Client: My target is a DUF2007 domain-containing protein from Alphaproteobacteria, possibly just one domain of it: MEEIIRTADPVLVSAVEALLEGEGISVFVADRHVSAIEARITAFPLRILVPEADVARARAAIVAAGWGDTLRQGAP

My starting binder is a nanobody, numbered sequentially along its chain: QVQLQESGGGLVQAGGSLRLSCAASGSDFSSRRAGWYRQAPGKEREFVAGINKKGGALYADSVKGRFTISRDNAKNTVYLQMNSLKPEDTAVYYCAVTEPVSGDDDDEEPQYYAYWGQGTQVTVSS

This is the structural model for those sequences.
């Protein structure tokens, strides 16, 4: 699993998760439990992870949707 | 500091259409991501659609092709056009708008905010 996005923005996480699931890419969101329970208070960054084999495809889908400015630079 | 008010919900027959509105006040709406979520009785809240500040839209698979999210930054409003409605779309619909993270102060975990509206009921009868 490789981290492609790190953010505390729950709308960004929800949107990217929906996009990647629609592409058939397995998505794992680390630390979601903490942020989901306490949505309006200080939260840890959420990490969006995908299988290493899908990193390039996931990044391409996010860019094609116009959300590419959210991608973590230099991620493997 | 954002206040959100949803409107446009109601009762509609299957196959019908509704347009939800979410009016934001008290801040710079144009720099924020916005989204619609819904919660049916006895279910967890689920993502419906999101829109970034440039107007790029993303959708849950269950609503793709039927729902359209849009924004009007001049009116500080985000919309959800819902077409071809199904009984399964029955839920309370919530608008969410996020606060951008402040500049990097480097010593504390950043504060992140999602502002939520009160919700608007959509009921789709068969």
């Amino acid at each position: 699993m490789e981290e492609i996005i790190r953010t505390a923005d729950p709308v960004l996480v929800s949107a990217v998760e929906a996009l990647l699931e629609g592409e058939g890419i397995s998505v794992f969101v680390a630390d979601r439990h903490v942020s989901a329970i306490e949505a309006r208070i200080t939260a840890f960054p959420l990490r969006i992870l995908v299988p290493e084999a899908d990193v390039a495809r996931a990044r391409a889908a996010i860019v094609a949707a116009g959300w590419g400015d959210t991608l973590r630079q230099g991620a493997p | 500091q954002v206040q959100l008010q949803e409107s446009g919900g109601g009762l509609v027959q299957a196959g019908g259409s509704l347009r939800l509105s979410c009016a934001a006040s008290g801040s710079d709406f144009s720099s924020r991501r916005a989204g619609w979520y819904r919660q049916a009785p006895g279910k967890e809240r689920e993502f419906v659609a999101g829109i970034n500040k440039k107007g790029g839209a993303l959708y849950a698979d269950s609503v793709k092709g039927r729902f359209t999210i849009s924004r009007d930054n001049a009116k500080n409003t985000v919309y959800l056009q819902m077409n071809s409605l199904k009984p399964e779309d029955t839920a309370v619909y919530y608008c969410a708008v996020t606060e951008p993270v402040s500049g990097d102060d480097d010593d504390e975990e950043p504060q992140y905010y999602a502002y939520w509206g009160q919700g608007t009921q959509v009921t789709v009868s068969s």

Where does it sit?

Consultant: On a helical face of the target that includes Val11, Leu12, Ala15, Leu19 and Trp67, beside loops bearing Asp9 and Arg40 through Phe44. The binder's Arg33 forms a salt bridge with Asp9, its CDR2 lies against Trp67, and its framework residues Tyr37 and Phe47 cover Ser14. All structures and binding changes here are computed by structure prediction, not measured. Each design is compared with the reference, the best so far, and swaps are always in the binder.

Client: True or false: G50H+T98N strengthens predicted binding.

Consultant: False; it gets far weaker, with no reliable pose. Gly50 in CDR2 grazes the target's Trp67, while Thr98 in CDR3 rests on Asp9 and Val11. Asparagine lacks threonine's methyl group, which may suit that valine, but either swap could be responsible.

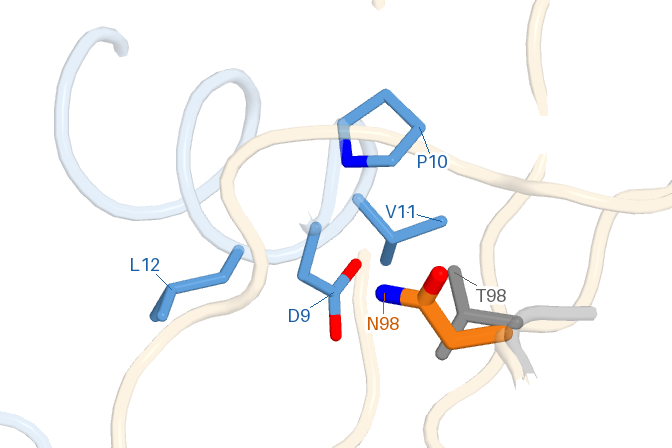
T98N overlaid on the reference pose near Asp9 and Val11, with the old side chain gray, the new one orange and target residues blue. Only one of the repeated predictions is pictured each time, with dashes for its possible hydrogen bonds; some don't hold up in repeat predictions, and the text doesn't count them.

Client: Does R33G+G56L leave predicted binding unchanged?

Consultant: No, it goes down sharply, and the model cannot settle on a pose. Glycine removes the CDR1 arginine's salt bridge to the target's Asp9 and its packing on Leu12 and Trp67. Leucine may also disturb CDR2, where Gly56's backbone hydrogen-bonds to Trp67.

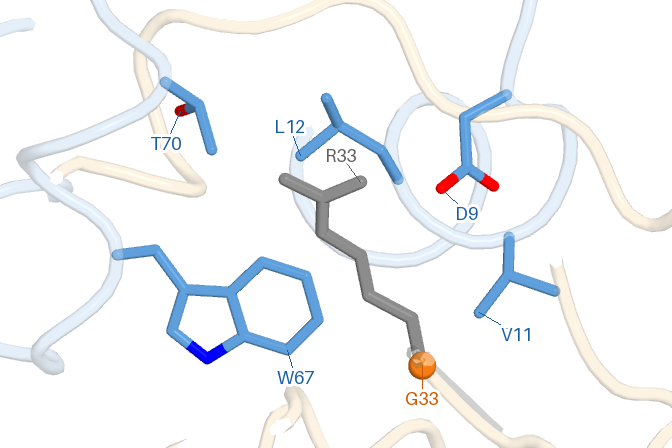
R33G overlaid on the reference pose near target Asp9, Leu12 and Trp67.

Client: Assume T98R+Y112R were introduced. Is binding predicted to drop?

Consultant: Yes, steeply, leaving no trustworthy complex. These CDR3 residues lie against the target's Asp9 and Val11, and Ala8, respectively. Arginines might seem good partners for the aspartate, but the binder's Arg33 already pairs with it, and long, charged chains probably suit its nonpolar neighbors poorly.

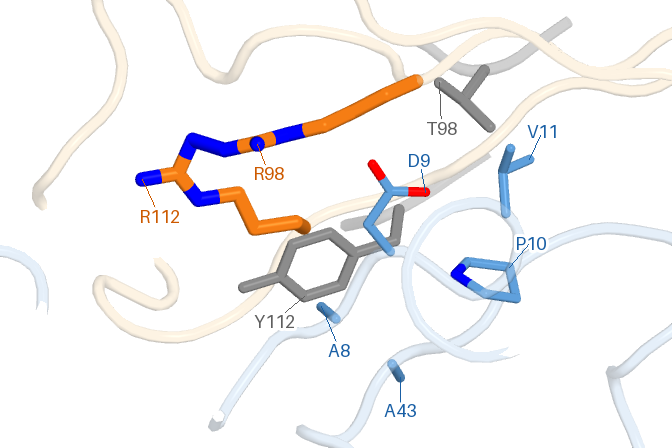
T98R+Y112R beside target Ala8, Asp9 and Val11.

Client: True or false: N52I+Y59N improves binding in the model.

Consultant: False; predicted binding is much weaker and the placement uncertain. Asn52 in CDR2 hydrogen-bonds to the backbone of the target's Gly66 and leans on Trp67. Isoleucine's side chain cannot make that bond. Tyr59 only brushes the target's Ala18, though its replacement may matter too.

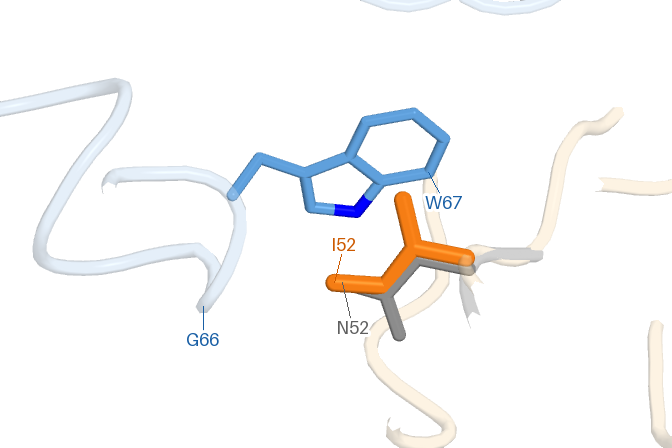
N52I overlaid on the reference pose near target Gly66 and Trp67.

Client: Is predicted binding the same with G50L+N52L?

Consultant: No, it falls a long way, and no dependable pose emerges. Leucines beside the target's Trp67 sound attractive, but they add bulk at position 50 and remove the amide that reaches the target's Gly66. Extra hydrophobic surface apparently doesn't compensate.

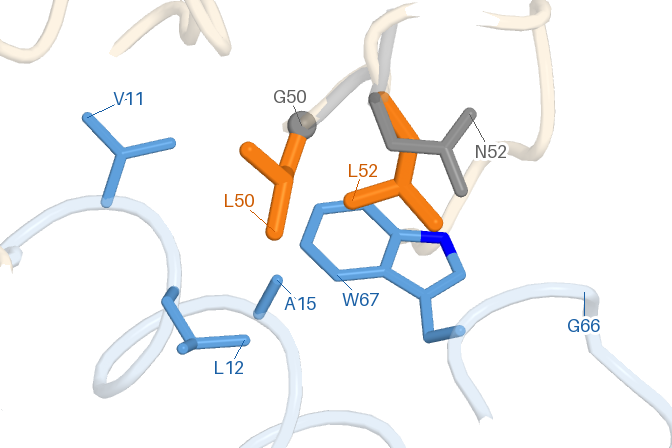
G50L+N52L overlaid on the reference pose near target Leu12, Gly66 and Trp67.

Client: Suppose we make N52Y+Y112P. Is binding expected to drop?

Consultant: Yes, heavily, with the docking unresolved. A large ring replaces the short amide facing the target's Gly66, while proline removes the ring on Ala8 and constrains the CDR3 backbone. Either could do the damage.

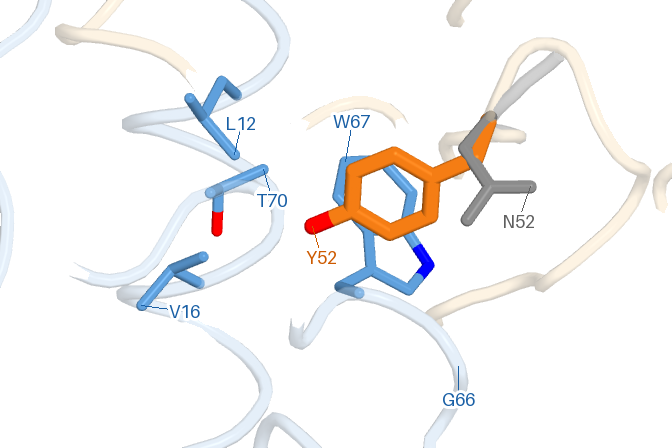
N52Y overlaid on the reference pose near target Gly66 and Trp67.

Client: True or false: A34M+D107E strengthens predicted binding.

Consultant: True, it improves, and this becomes the reference. Position 34 in CDR1 only skims the target's Val11 before and after, and position 107 in CDR3 has no lasting contact either way. The gains come elsewhere: the binder's Tyr112 and Ala114 now form backbone-to-backbone hydrogen bonds with the target's Thr42 and Arg40. The swaps may reposition CDR3 indirectly, but their own contacts don't explain the result.

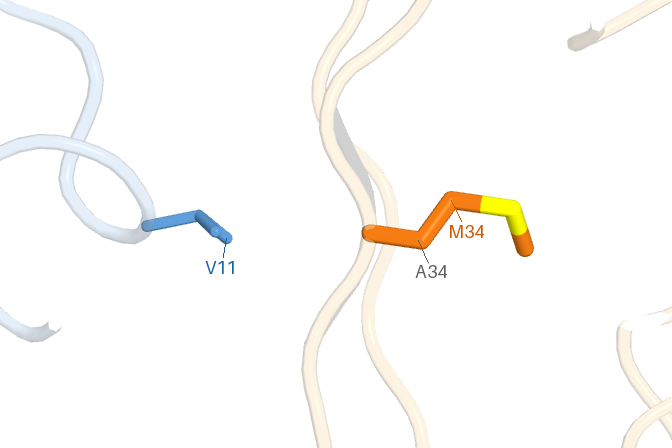
A34M beside target Val11.

Client: Does R33K+Q111N leave predicted binding unchanged?

Consultant: No, it goes down. Lysine keeps the salt bridge to the target's Asp9 and the packing on Leu12 and Trp67, but loses the contact arginine now has with Val11. Position 111 in CDR3 stays at the fringe of the target's Ile41, Thr42 and Ala43. Arginine's broad, flat tip may therefore contribute shape as well as charge.

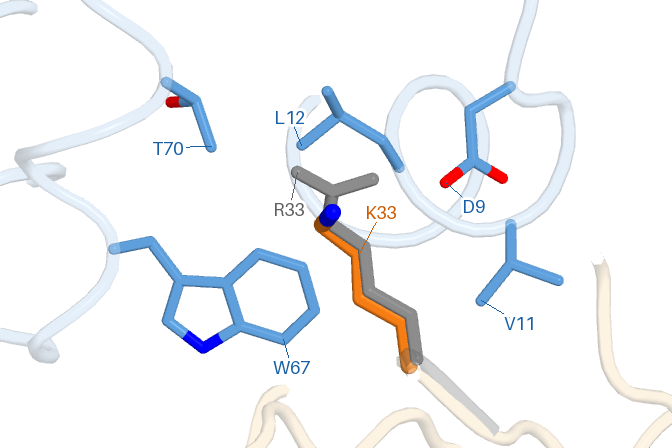
R33K beside target Asp9, Val11, Leu12 and Trp67.

Client: Assume Y112P+Y115I were introduced. Is binding predicted to drop?

Consultant: Yes, it is. Proline still touches the target's Ala8 and picks up Ala43, but loses Asp9 and the hydrogen bonding to Thr42, consistent with its lacking a backbone NH. Ile115 gives up a faint contact with the target's Arg40, and the bond from the binder's Ala114 to Arg40 disappears. A pose survives, which suggests proline alone doesn't account for the N52Y+Y112P result.

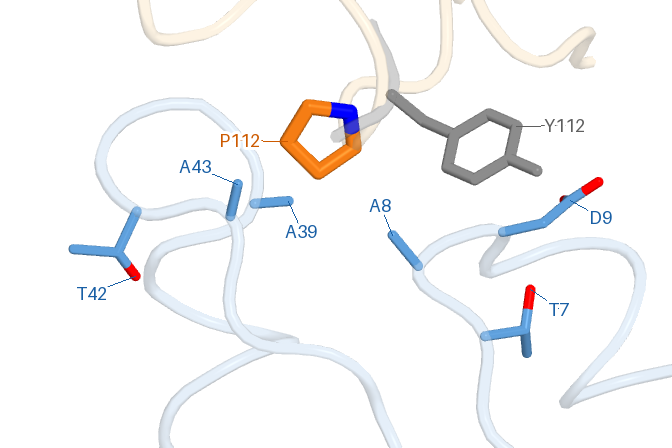
Y112P beside target Ala8, Asp9, Thr42 and Ala43.

Client: True or false: R33N+V101I is expected to bind more strongly.

Consultant: False; predicted binding gets weaker. Asparagine still meets the target's Val11 and Trp67, but loses Leu12 and offers Asp9 a neutral hydrogen bond, probably a poor trade for the salt bridge. Ile101 in CDR3 loses a slight touch on Ile41, and the Ala114 bond goes again. New links from the binder's Lys54 to Asp69 and its Trp116 to Ile37 aren't enough.

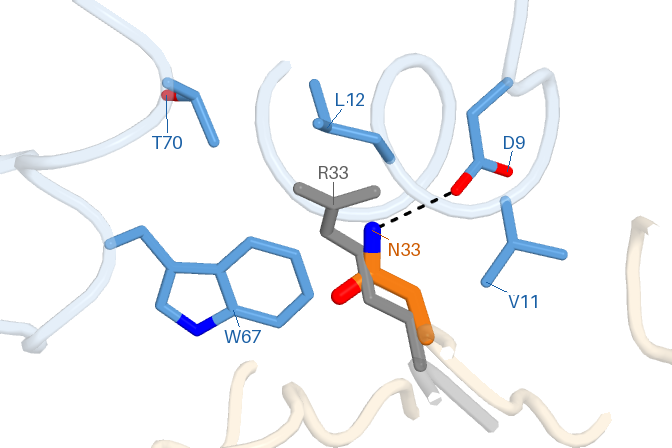
R33N beside target Asp9, Val11, Leu12 and Trp67.

Client: Does predicted binding hold steady with R33F+Y113W?

Consultant: No, it plunges, and no convincing pose remains. Phenylalanine might suit the target's Leu12 and Trp67, but offers Asp9 no polar partner, as lysine and asparagine do. Tryptophan also enlarges the CDR3 ring resting on the target's Ile41, so the cause is uncertain.

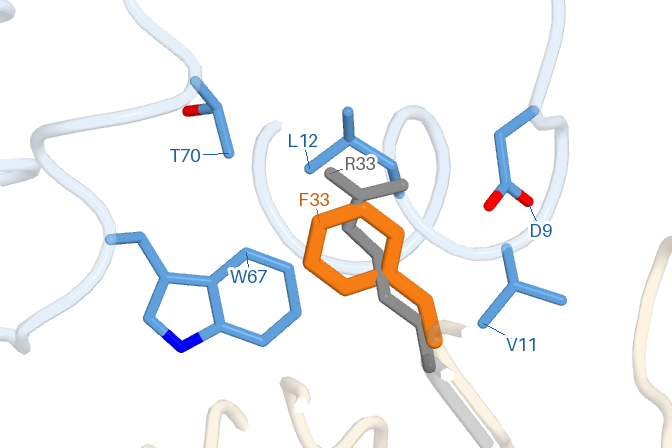
R33F beside target Asp9, Leu12 and Trp67.

Client: If G50Y+Y115G goes in, is binding predicted to fall?

Consultant: Yes, although Tyr50 hydrogen-bonds to the target's Asp9 and packs against Val11, Leu12, Ala15 and Trp67, and the binder's Tyr37 gains Val11. Meanwhile Arg33 loses the target's Leu12, Thr98 loses Pro10, and Gly115 no longer reaches Arg40. A large residue can fit at 50, then, but perhaps by displacing its neighbors. Glycine may also loosen CDR3.

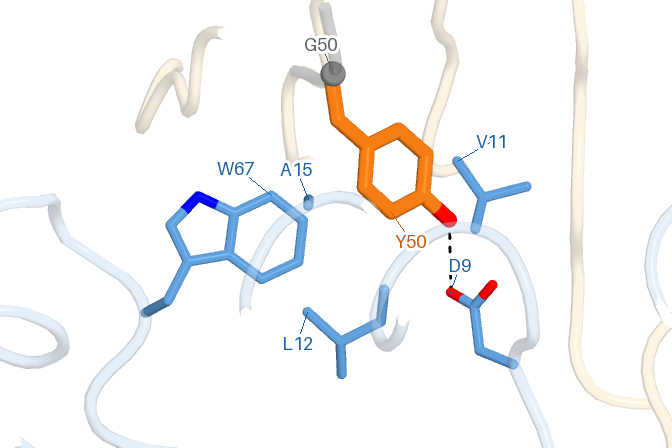
G50Y beside target Asp9, Val11, Leu12, Ala15 and Trp67.

Client: True or false: R33Y+T98L strengthens modelled binding.

Consultant: False; it is far weaker, with no clear placement. In the reference, Arg33 pairs with the target's Asp9, and Thr98 hydrogen-bonds to it while nestling against Pro10 and Val11. Tyrosine lacks the charge and leucine the hydroxyl, probably leaving that carboxylate poorly satisfied.

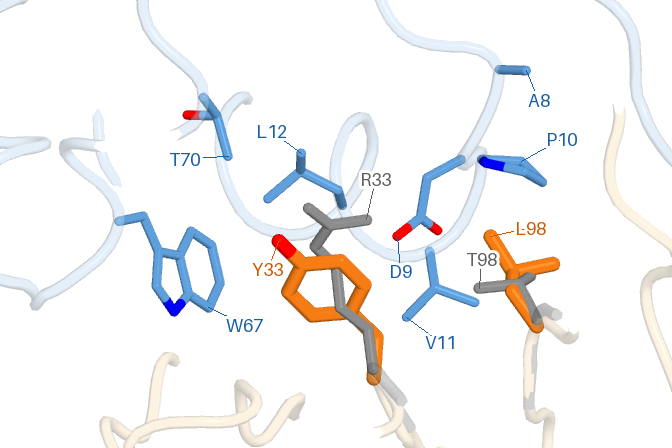
R33Y+T98L beside target Asp9, Pro10, Val11 and Trp67.

Client: Does L58E+Y112H leave predicted binding where it is?

Consultant: No, it drops greatly and the pose becomes unreliable. Leu58 in CDR2 covers the target's Ala15, Leu19 and Trp67, a hydrophobic patch where burying glutamate should be costly. Histidine could in principle keep Tyr112's backbone bonding to Thr42, so I suspect the glutamate more, without proof.

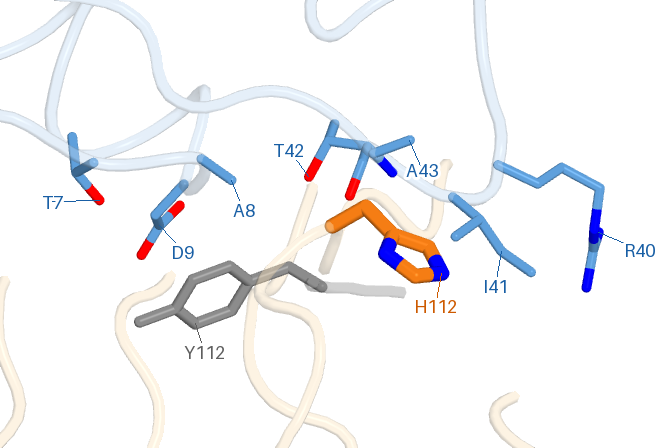
Y112H overlaid on the reference pose near target Ala8, Asp9 and Thr42.

Client: Assume I51V+N52M were introduced. Is binding predicted to drop?

Consultant: Yes, severely, with no credible complex. Valine merely trims a CDR2 residue that hardly reaches the target's Trp67. The likelier cause is methionine, which is flexible but cannot replace asparagine's hydrogen bond to the target's Gly66.

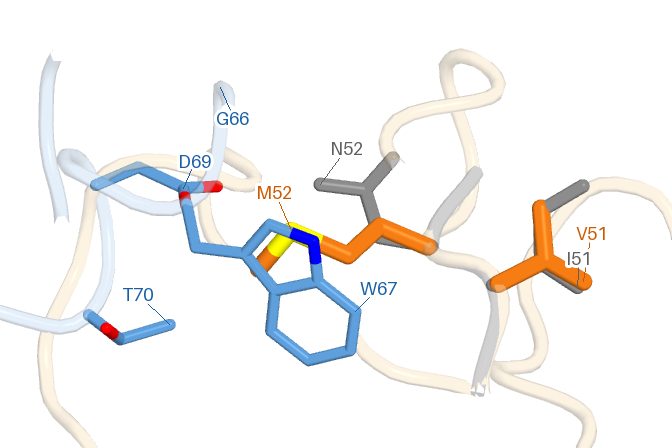
I51V+N52M overlaid on the reference pose near target Gly66 and Trp67.

Client: True or false: N52Y+Y115W raises predicted binding.

Consultant: False; it is much lower, and the model finds no firm pose. Tyr115 has only a glancing contact with the target's Arg40, and designs with isoleucine or glycine there keep a pose. That points toward Tyr52, whose hydroxyl presumably sits too far out to stand in for the amide at Gly66.

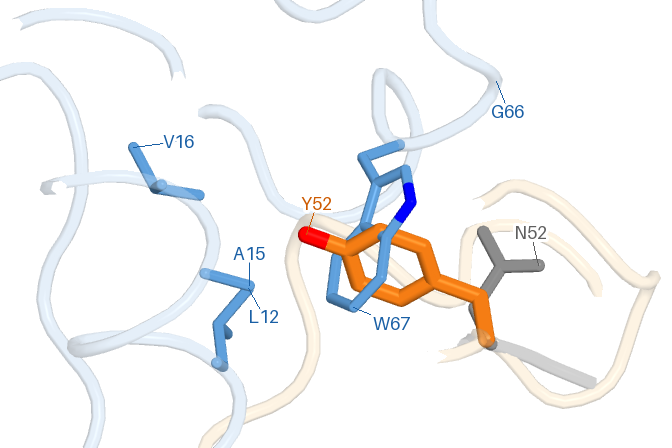
N52Y overlaid on the reference pose near target Leu12, Gly66 and Trp67.

Client: Is predicted binding unaffected by N52L+Y115R?

Consultant: No, it goes far down, again without a settled pose. Leucine is close to asparagine in size but cannot bond to the target's Gly66, suggesting polarity matters at 52. Arg115 might also repel the target's Arg40.

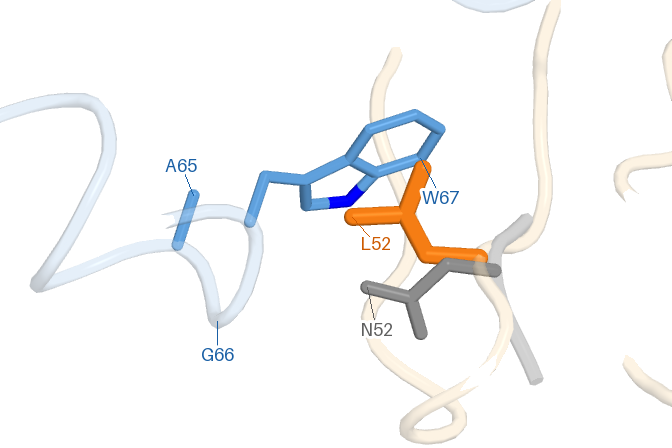
N52L overlaid on the reference pose near target Ala65, Gly66 and Trp67.

Client: Suppose L58I+E108A were introduced. Is binding predicted to drop?

Consultant: No, it's predicted to rise, making this the reference. Isoleucine keeps leucine's contacts with the target's Ala15, Leu19 and Trp67 and adds Ala65, so its branching may fit the patch better. Position 108 in CDR3 has no persistent contact before or after, though alanine removes a negative charge. The binder's Trp116 also gains a hydrogen bond to the backbone of the target's Ile37. Neither swap can take sole credit.

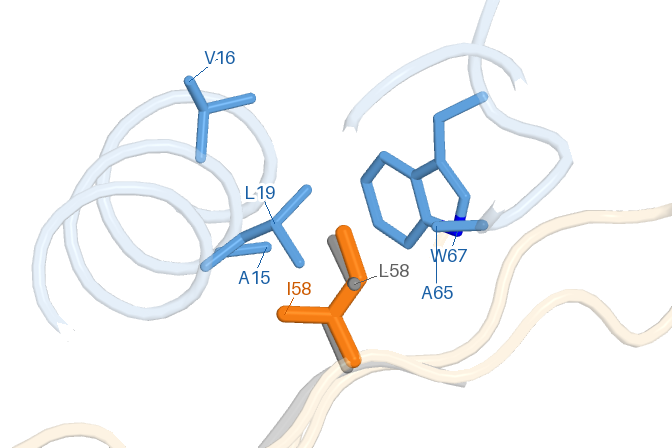
L58I beside target Ala15, Leu19, Ala65 and Trp67.

Client: Which design is best overall?

Consultant: The one carrying A34M+L58I+D107E+E108A. It is predicted to bind far better than the start, with a moderately confident interface: QVQLQESGGGLVQAGGSLRLSCAASGSDFSSRRMGWYRQAPGKEREFVAGINKKGGAIYADSVKGRFTISRDNAKNTVYLQMNSLKPEDTAVYYCAVTEPVSGDDDEAEPQYYAYWGQGTQVTVSS

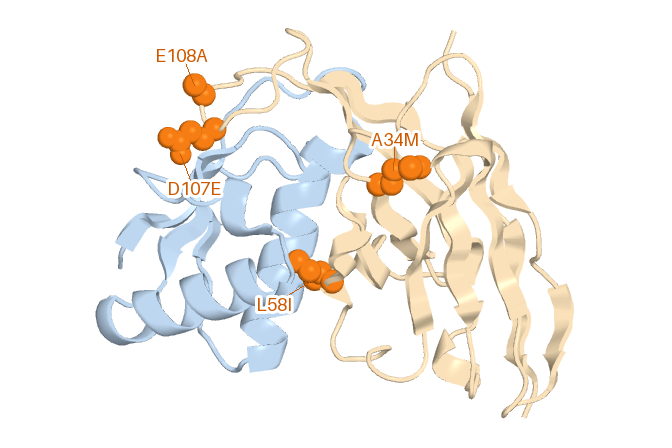
The final complex, with the target pale blue, the binder pale orange and the side chains that differ from the start as orange spheres.

Client: So what does this target want from a binder?

Consultant: The predictions favor polar partners set within nonpolar packing, though every swap comes paired, so single-position lessons are inferences. At the target's Asp9, they favor arginine at binder position 33 and a small, hydroxyl-bearing threonine at 98. Around the target's Trp67, they favor asparagine at 52 to reach Gly66, glycines at 50 and 56, and a branched hydrophobic residue such as isoleucine at 58.

In CDR3, they favor Tyr112 and Ala114 pairing through their backbones with the target's Thr42 and Arg40, with Tyr113 on Ile41. In the framework, Tyr37 and Phe47 cover the target's Ser14, Arg45 forms a salt bridge with Glu38, and Trp116 meets Ile37. Met34, Glu107 and Ala108 come with the better designs despite little or no direct contact.

The predictions argue against giving up Arg33 or Thr98, putting hydrophobic or aromatic residues at 52, placing negative charge at 58 or proline at 112, and adding bulk at 50 just to make more contacts.